Designing a minibinder against a TNase-like protein from Azospirillum

The surface this binder covers is a patch of strands and loops beside a helix, where nonpolar side chains lie among arginines and acidic residues. It belongs to a TNase-like domain-containing protein from Azospirillum sp. TSO5. The binder is a helical protein of 93 residues. All structures here are computed, and every change in binding is a prediction rather than a measurement.

Target sequence: MPRRCGPQGCATAVSGYPRIIDGDTLEVAGTRVRLHGVDTPEPRQPCVREGIPYDCGRIASAALKRKIGGREVSCRSADGTRDRRGRLVAVCGVVGEDGSLNAWLISQGLAVAYRRFSNDYDALEEEGKAAGIGIWATEFMPPEDWRRLRRQGQR

Starting binder: NNLPESNASKEEKKELFEKFEEFMEKMAEIDPEAYKKYKKNKKKIEEFLEKYSDFAQGAVDELEYELEEAGDDEEEKKEVSEHLRRFLKLALQ

The predicted pose of the binder on its target:
Amino acid sequence: MPRRCGPQGCATAVSGYPRIIDGDTLEVAGTRVRLHGVDTPEPRQPCVREGIPYDCGRIASAALKRKIGGREVSCRSADGTRDRRGRLVAVCGVVGEDGSLNAWLISQGLAVAYRRFSNDYDALEEEGKAAGIGIWATEFMPPEDWRRLRRQGQR
Amino acid sequence: NNLPESNASKEEKKELFEKFEEFMEKMAEIDPEAYKKYKKNKKKIEEFLEKYSDFAQGAVDELEYELEEAGDDEEEKKEVSEHLRRFLKLALQ
């Protein structure tokens, strides 16, 4: 459920030099930002490539950090709301470059399209699947399913 | 293979090489043949670690975790050996 913001309670855009939290989460100008419409493997979630397990969440966050390369990013809210954790749910891009980090993650096989929230990345995801890029060359549990499994173990 | 290439810093590469060597020393008694293969082919394996450092770091992290979790359990140690052998095979392609 998207959070409502009062007239003075939420920024809808932020820019700055980001701190990478994980593959789909940044901190920009003191604001936690969740990349809209994409879902990266969770911290310590494994993928299996040719029978070799590896931490594919680590790969996603490392790749995002290198893509940004210490440069400024600009993030704009996808729908003007914050999520339950108060994060700005946004489309972000490197200042001065065309394209978004959201789309880039999908194009590199570092994230799955999060269809519950957006259809914008479906075609790009299908291209990555067909090319066997990134996680599409592995066996992996969709991150949403991984989170669901973990929650069932708690309640 | 179609692994994404990555360029770690010189310091990150050195840490990865040392980490993997440390892991391989622990495997010397558990899987002597894998250890011998590593020592014989160390240069080529390090070239793989350097070229695909993000994947390699992730894989070495998992190998270390699995070995620590295995403790004295012989079946779990065999699984670690199997994963290691697959990793070395990929690195030497």

At the start, the binder's third helix lies across target P53, Y54, R58 and I59, its fourth helix covers target G51 to P53, and its N-terminal loop reaches target R49. Each variant carries one or two swaps in the binder and is compared with the parent, the best design so far.

1. E62D makes the binder far less likely to bind, by the model. The parent's E62, in the third helix, rests against target P53 and Y54, close to the like charge of target D55. The variant cannot be placed reliably on the target. Aspartate keeps the charge but is one carbon shorter, so it may give up nonpolar contact while retaining the repulsion.

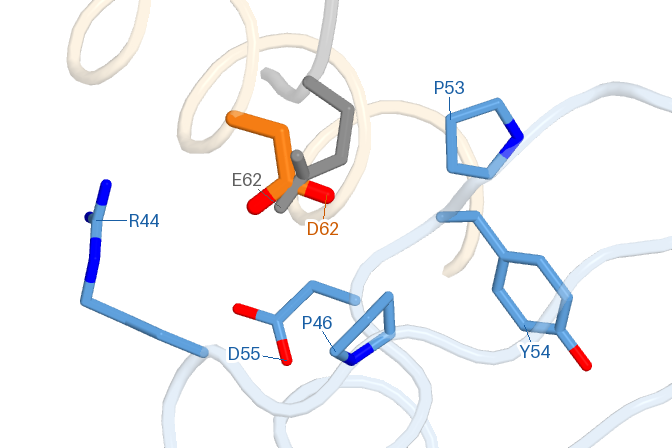
Binder E62D near target P46, P53, Y54 and D55, with the old side chain gray, the new one orange and target residues blue. These views use one predicted model apiece and draw its polar contacts as dashes; the text follows the consensus of the predictions, so the two can differ.

2. A59D with F87W ranks far lower. Binder A59, in the third helix, only grazes target I52, P53 and Y54, while F87, in the fourth, leans on target I52. No dependable bound arrangement emerges for the variant. A charge beside nonpolar groups could be costly, as could a bulkier ring, and the pairing leaves the cause open.

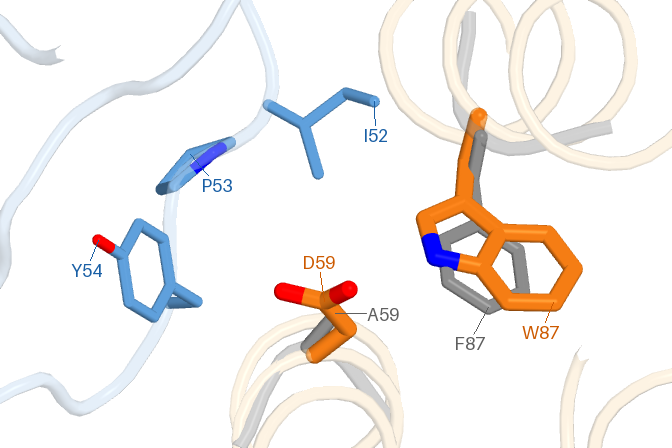
Binder A59D and F87W, laid onto the parent's pose, with target I52, P53 and Y54.

3. With S6N and R86Y, predicted binding is much weaker. Binder S6, in the N-terminal loop, hardly reaches target R66. Binder R86, in the fourth helix, lies against target G51 and I52 and hydrogen bonds to the G51 backbone. The variant's position is uncertain. A rigid ring may fit this turn of the target poorly, though S6N could also contribute.

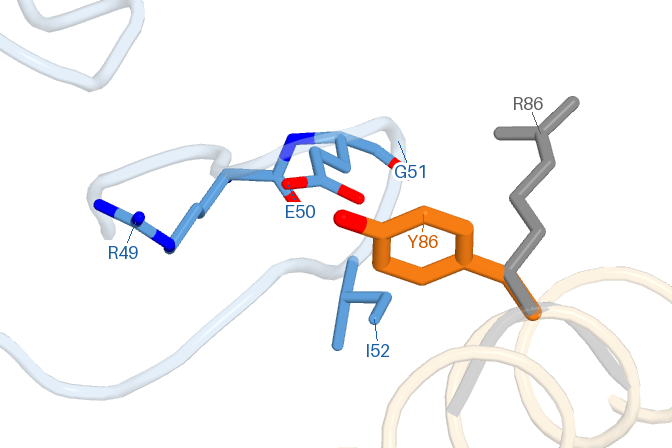
Binder R86Y, laid onto the parent's pose, beside target R49, E50, G51 and I52.

4. D61L with E76K is predicted to bind better. In the third helix, L61 trades the aspartate's salt bridge with target R58 for nonpolar contact with the same arginine. Binder Y65 gains contact with target R44 and D55, including a hydrogen bond to D55, while binder Q57 slips away from R58. Position 76, in the fourth helix, has no lasting target contact before or after. Leucine is therefore the likelier source of the gain, perhaps because an exposed salt bridge is worth less than covering arginine's carbon chain. Both swaps enter the parent.

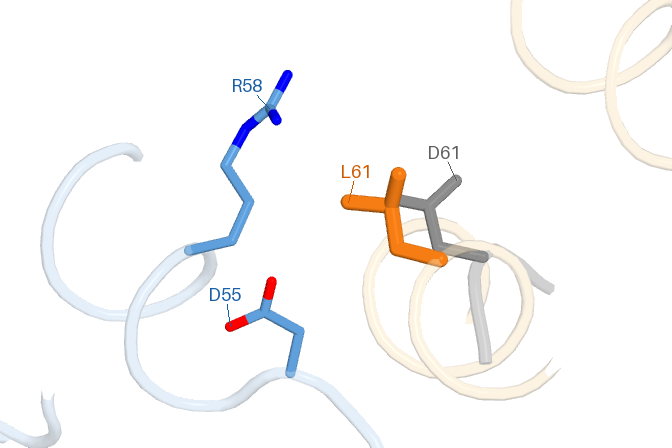
Binder D61L with target D55 and R58.

5. The variant with D54M and E62L ranks far below the new parent. Binder D54, in the third helix, touches target I59 and forms a salt bridge with target R66, and binder E62 contacts target P53 and Y54. The model finds no convincing placement once both acids are replaced by nonpolar side chains. Either swap, or their combination, could be responsible.

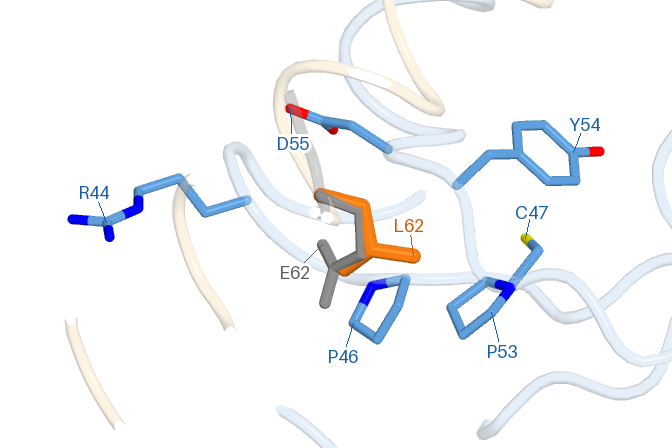
Binder E62L, laid onto the parent's pose, near target P46, P53, Y54 and D55.

6. Q57Y gives stronger predicted binding. The glutamine, in the third helix, only brushes target R58, whereas the tyrosine lies against it and makes a hydrogen bond to it. Tyrosine plausibly suits arginine because it offers both a flat surface and a polar hydroxyl. This swap stands alone, so the gain is its own, and it is carried forward.

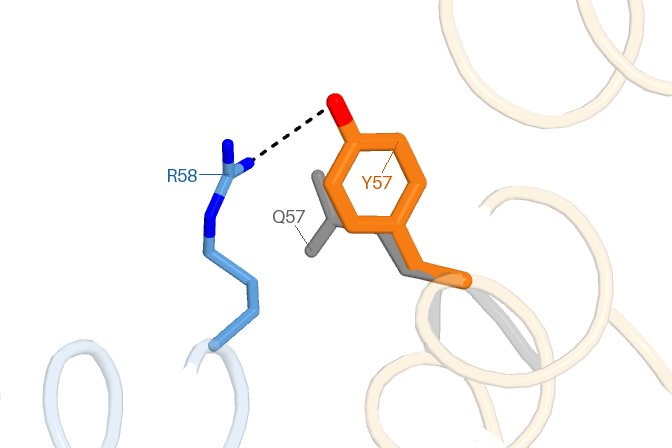
Binder Q57Y beside target R58.

7. F55Y with E68D is predicted to bind far worse. Binder F55, in the third helix, nestles among target R49, I52 and Y54. Tyrosine keeps Y54 and hydrogen bonds to the R49 backbone, but loses the nonpolar contact with R49 and I52. Binder L90 also leaves I52, and D68 lacks even the faint touch that E68 has on target R44. The hydroxyl may pull the ring out of a snug site, although its effect is not separated from that of E68D.

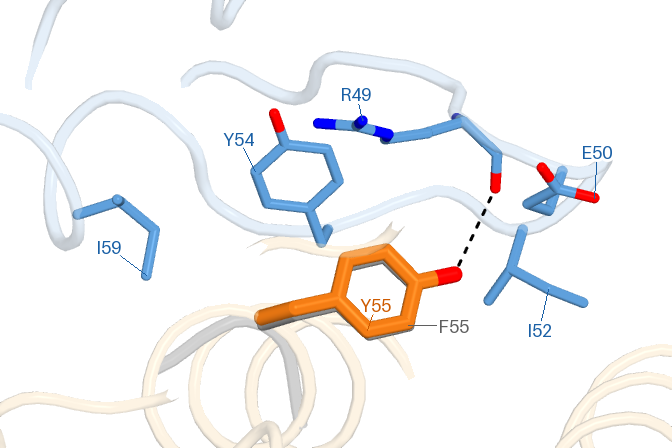
Binder F55Y among target R49, E50, I52, Y54 and I59.

8. E62Y ranks higher. Tyrosine touches the same target residues as the glutamate: P46, P53 and Y54. The gain comes despite binder N2 losing a hydrogen bond to target R49 and binder Y65 losing its hold on target D55, so the contacts alone do not explain it. An aromatic ring probably covers the prolines and tyrosine more fully, and it removes an acid from the neighborhood of D55. A need for reach and broad surface would also fit the results with the shorter aspartate and leucine. Y62 joins the parent.

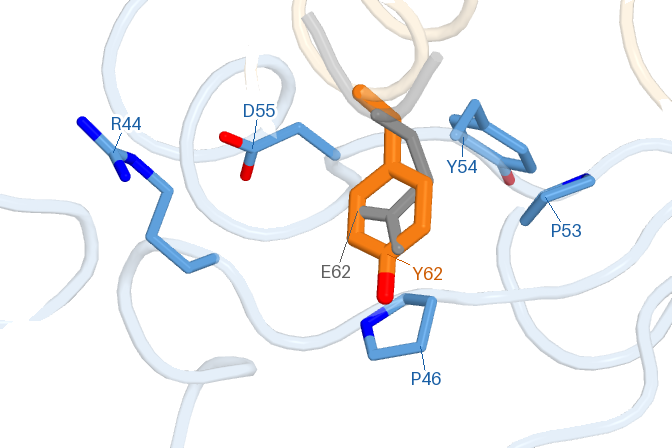
Binder E62Y with target R44, P46, P53, Y54 and D55.

9. With L3N and D54E, the binder is much less likely to bind, by the model. Binder L3, in the N-terminal loop, rests on target R49. Asparagine makes no sustained contact, and the backbone hydrogen bond from neighboring N2 to R49 disappears too. Binder E54 preserves the salt bridge with target R66. The visible damage is thus in the loop, which points to L3N without proving it.

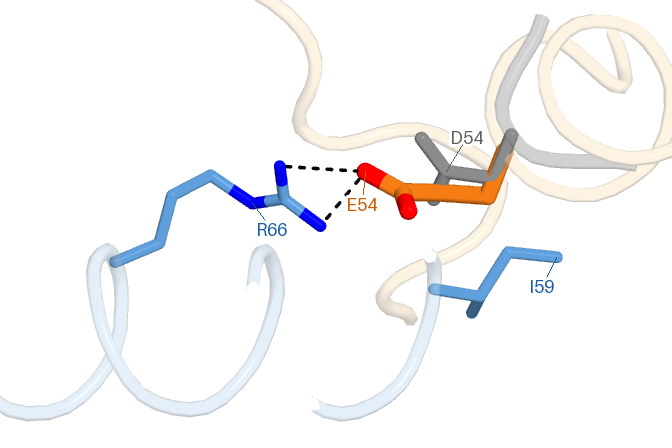
Binder D54E with target I59 and R66.

10. G58M weakens predicted binding sharply. Binder G58, in the third helix, comes close enough to target D55 for their backbones to hydrogen bond. With methionine there, the binder has no reliable position on the target. Glycine has no side chain, and the natural inference is that this close approach leaves no room for a long one.

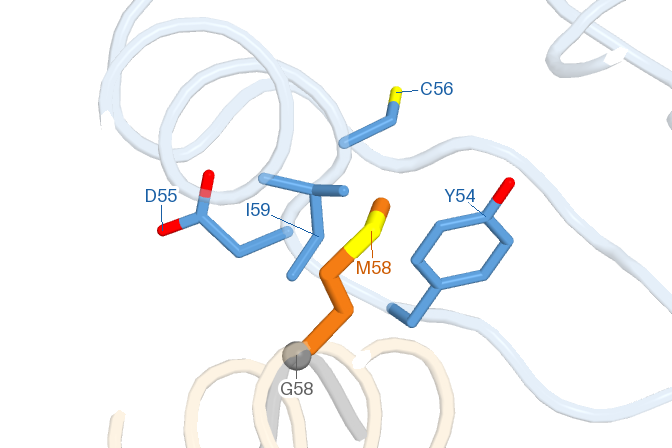
Binder G58M, laid onto the parent's pose, near target Y54, D55, C56 and I59.

11. L3F with E12N ranks much lower. Phenylalanine still lies against target R49, as leucine does. Binder E12, in the first helix, only skims target R66, and asparagine loses that touch. These small contact changes do not account for so large a drop. Ring shape or the loss of a negative charge near R66 might matter.

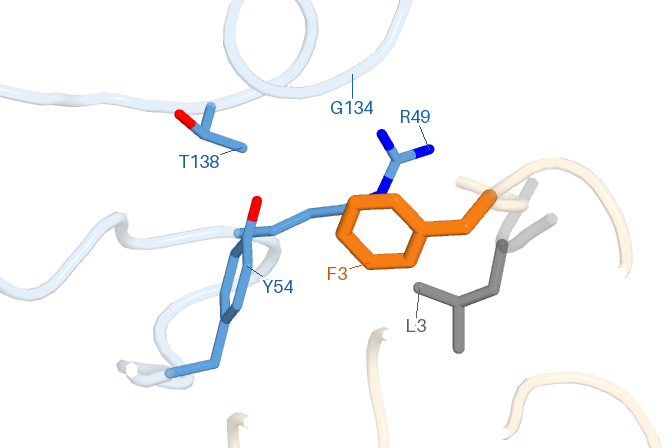
Binder L3F near target R49, Y54, G134 and T138.

12. R86K with L90Y leaves predicted binding about the same. Binder K86 still touches target G51, but gives up the arginine's backbone hydrogen bond and its contact with target I52. Further along the fourth helix, Y90 keeps the leucine's contact with I52 and adds target E50. Binder N2 loses its backbone hydrogen bond to target R49. Gains and losses may cancel, and the parent stays unchanged.

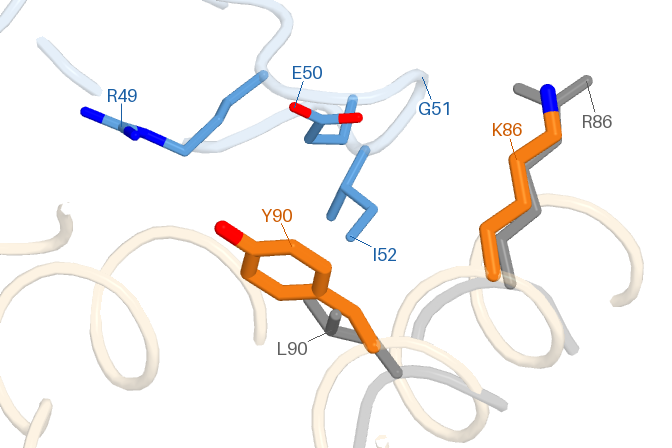
Binder R86K and L90Y beside target R49, E50, G51 and I52.

13. P4S with L90F is predicted to bind much worse. Binder P4, in the N-terminal loop, has only a glancing contact with target R49, and binder L90 sits on target I52. The variant cannot be positioned with any certainty. Since tyrosine at 90 is tolerated alongside K86, ring size alone is an unlikely explanation. Losing the proline may loosen the loop, but this is not tested separately.

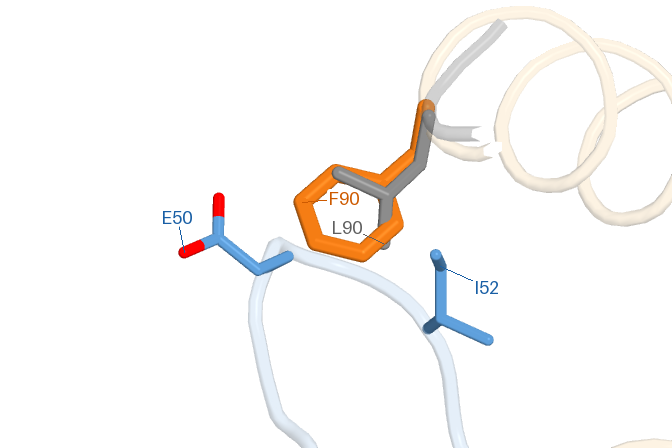
Binder L90F, laid onto the parent's pose, with target E50 and I52.

14. D54L with R86L is more likely to bind, by the model. Binder L54 exchanges the salt bridge with target R66 for nonpolar contact with A62, A63 and R66 on the target helix. Binder L86 still covers target G51 and I52, without the hydrogen bond. Elsewhere, binder S53 gains a hydrogen bond to R66, binder Y62 reaches target D55, and binder N2 loses its backbone bond to target R49. Both leucines appear to suit the nonpolar surfaces beneath them, though their shares are unknown. Both pass into the parent.

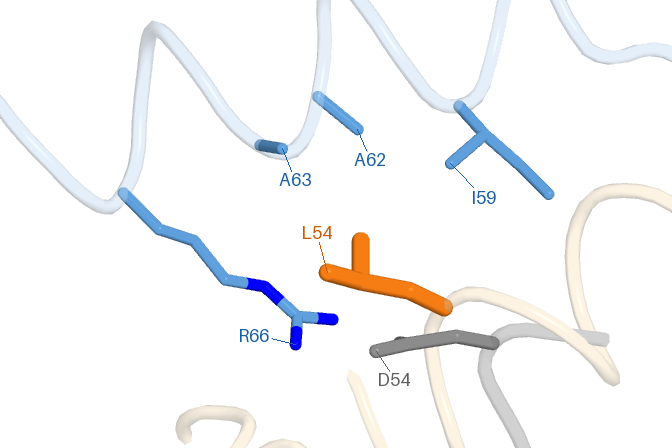
Binder D54L with target I59, A62, A63 and R66.

15. Predicted binding is far weaker with L54Q and G58W. Glutamine puts a polar group where binder L54 covers target A62, A63 and R66. Tryptophan puts great bulk where binder G58 meets the backbone of target D55. No trustworthy complex results. Given the result with methionine at 58, crowding there could be enough, so this says little about glutamine.

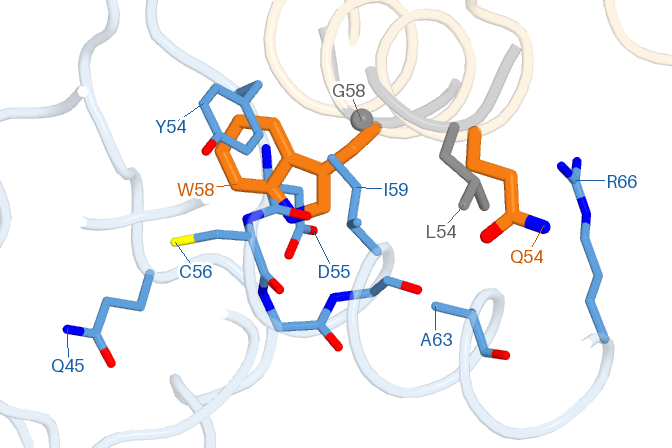
Binder G58W and L54Q, laid onto the parent's pose, near target Y54, D55, R58, I59, A63 and R66.

16. L54E with D72N ranks lower. Binder E54 touches target R66 and restores a salt bridge with it, but no longer covers target A62 and A63, and binder S53 loses its hydrogen bond to R66. Binder N2 regains its backbone bond to target R49, and binder F87 returns to target I52. Position 72, in a loop, stays clear of the target in both designs. The likeliest reading is that covering the alanines is worth more than the charge pair, and the parent is retained.

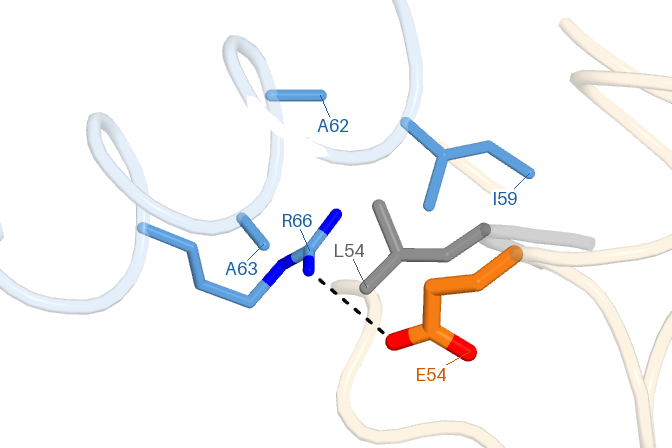
Binder L54E with target I59, A62, A63 and R66.

The best design is variant 14, which carries D54L, Q57Y, D61L, E62Y, E76K and R86L. It is predicted to bind far better than the starting binder, and its interface is modelled with confidence.

Final binder: NNLPESNASKEEKKELFEKFEEFMEKMAEIDPEAYKKYKKNKKKIEEFLEKYSLFAYGAVLYLEYELEEAGDDEEKKKEVSEHLRLFLKLALQ

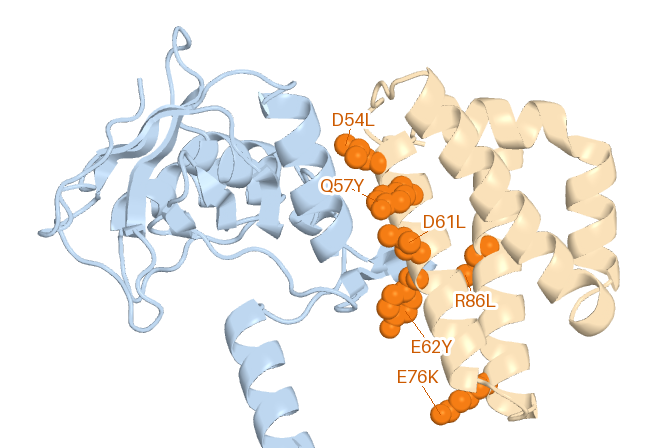
The final complex, with the target pale blue, the binder pale orange and the side chains that differ from the start as orange spheres.

The predictions favor a binder whose third helix carries the interface with nonpolar and aromatic side chains. They favor leucine at binder 54 over target A62 and A63, tyrosine at 57 and leucine at 61 against target R58, and tyrosine at 62 across target P46, P53 and Y54. Glycine at binder 58 lets the backbones meet, and phenylalanine at 55 sits among target R49, I52 and Y54. At the edges, leucines at binder 86 and 90 cover target I52, and leucine at 3 rests on target R49.

The clearest things to avoid are bulk at binder 58 and a short acid at 62. Paired swaps also counsel caution with a hydroxyl at 55, a charge at 59, a larger ring at 87 and changes to the N-terminal loop. Although this surface is rich in arginine, the predictions tend to favor covering target R58 and R66 with leucine or tyrosine over pairing them with acids from the third helix.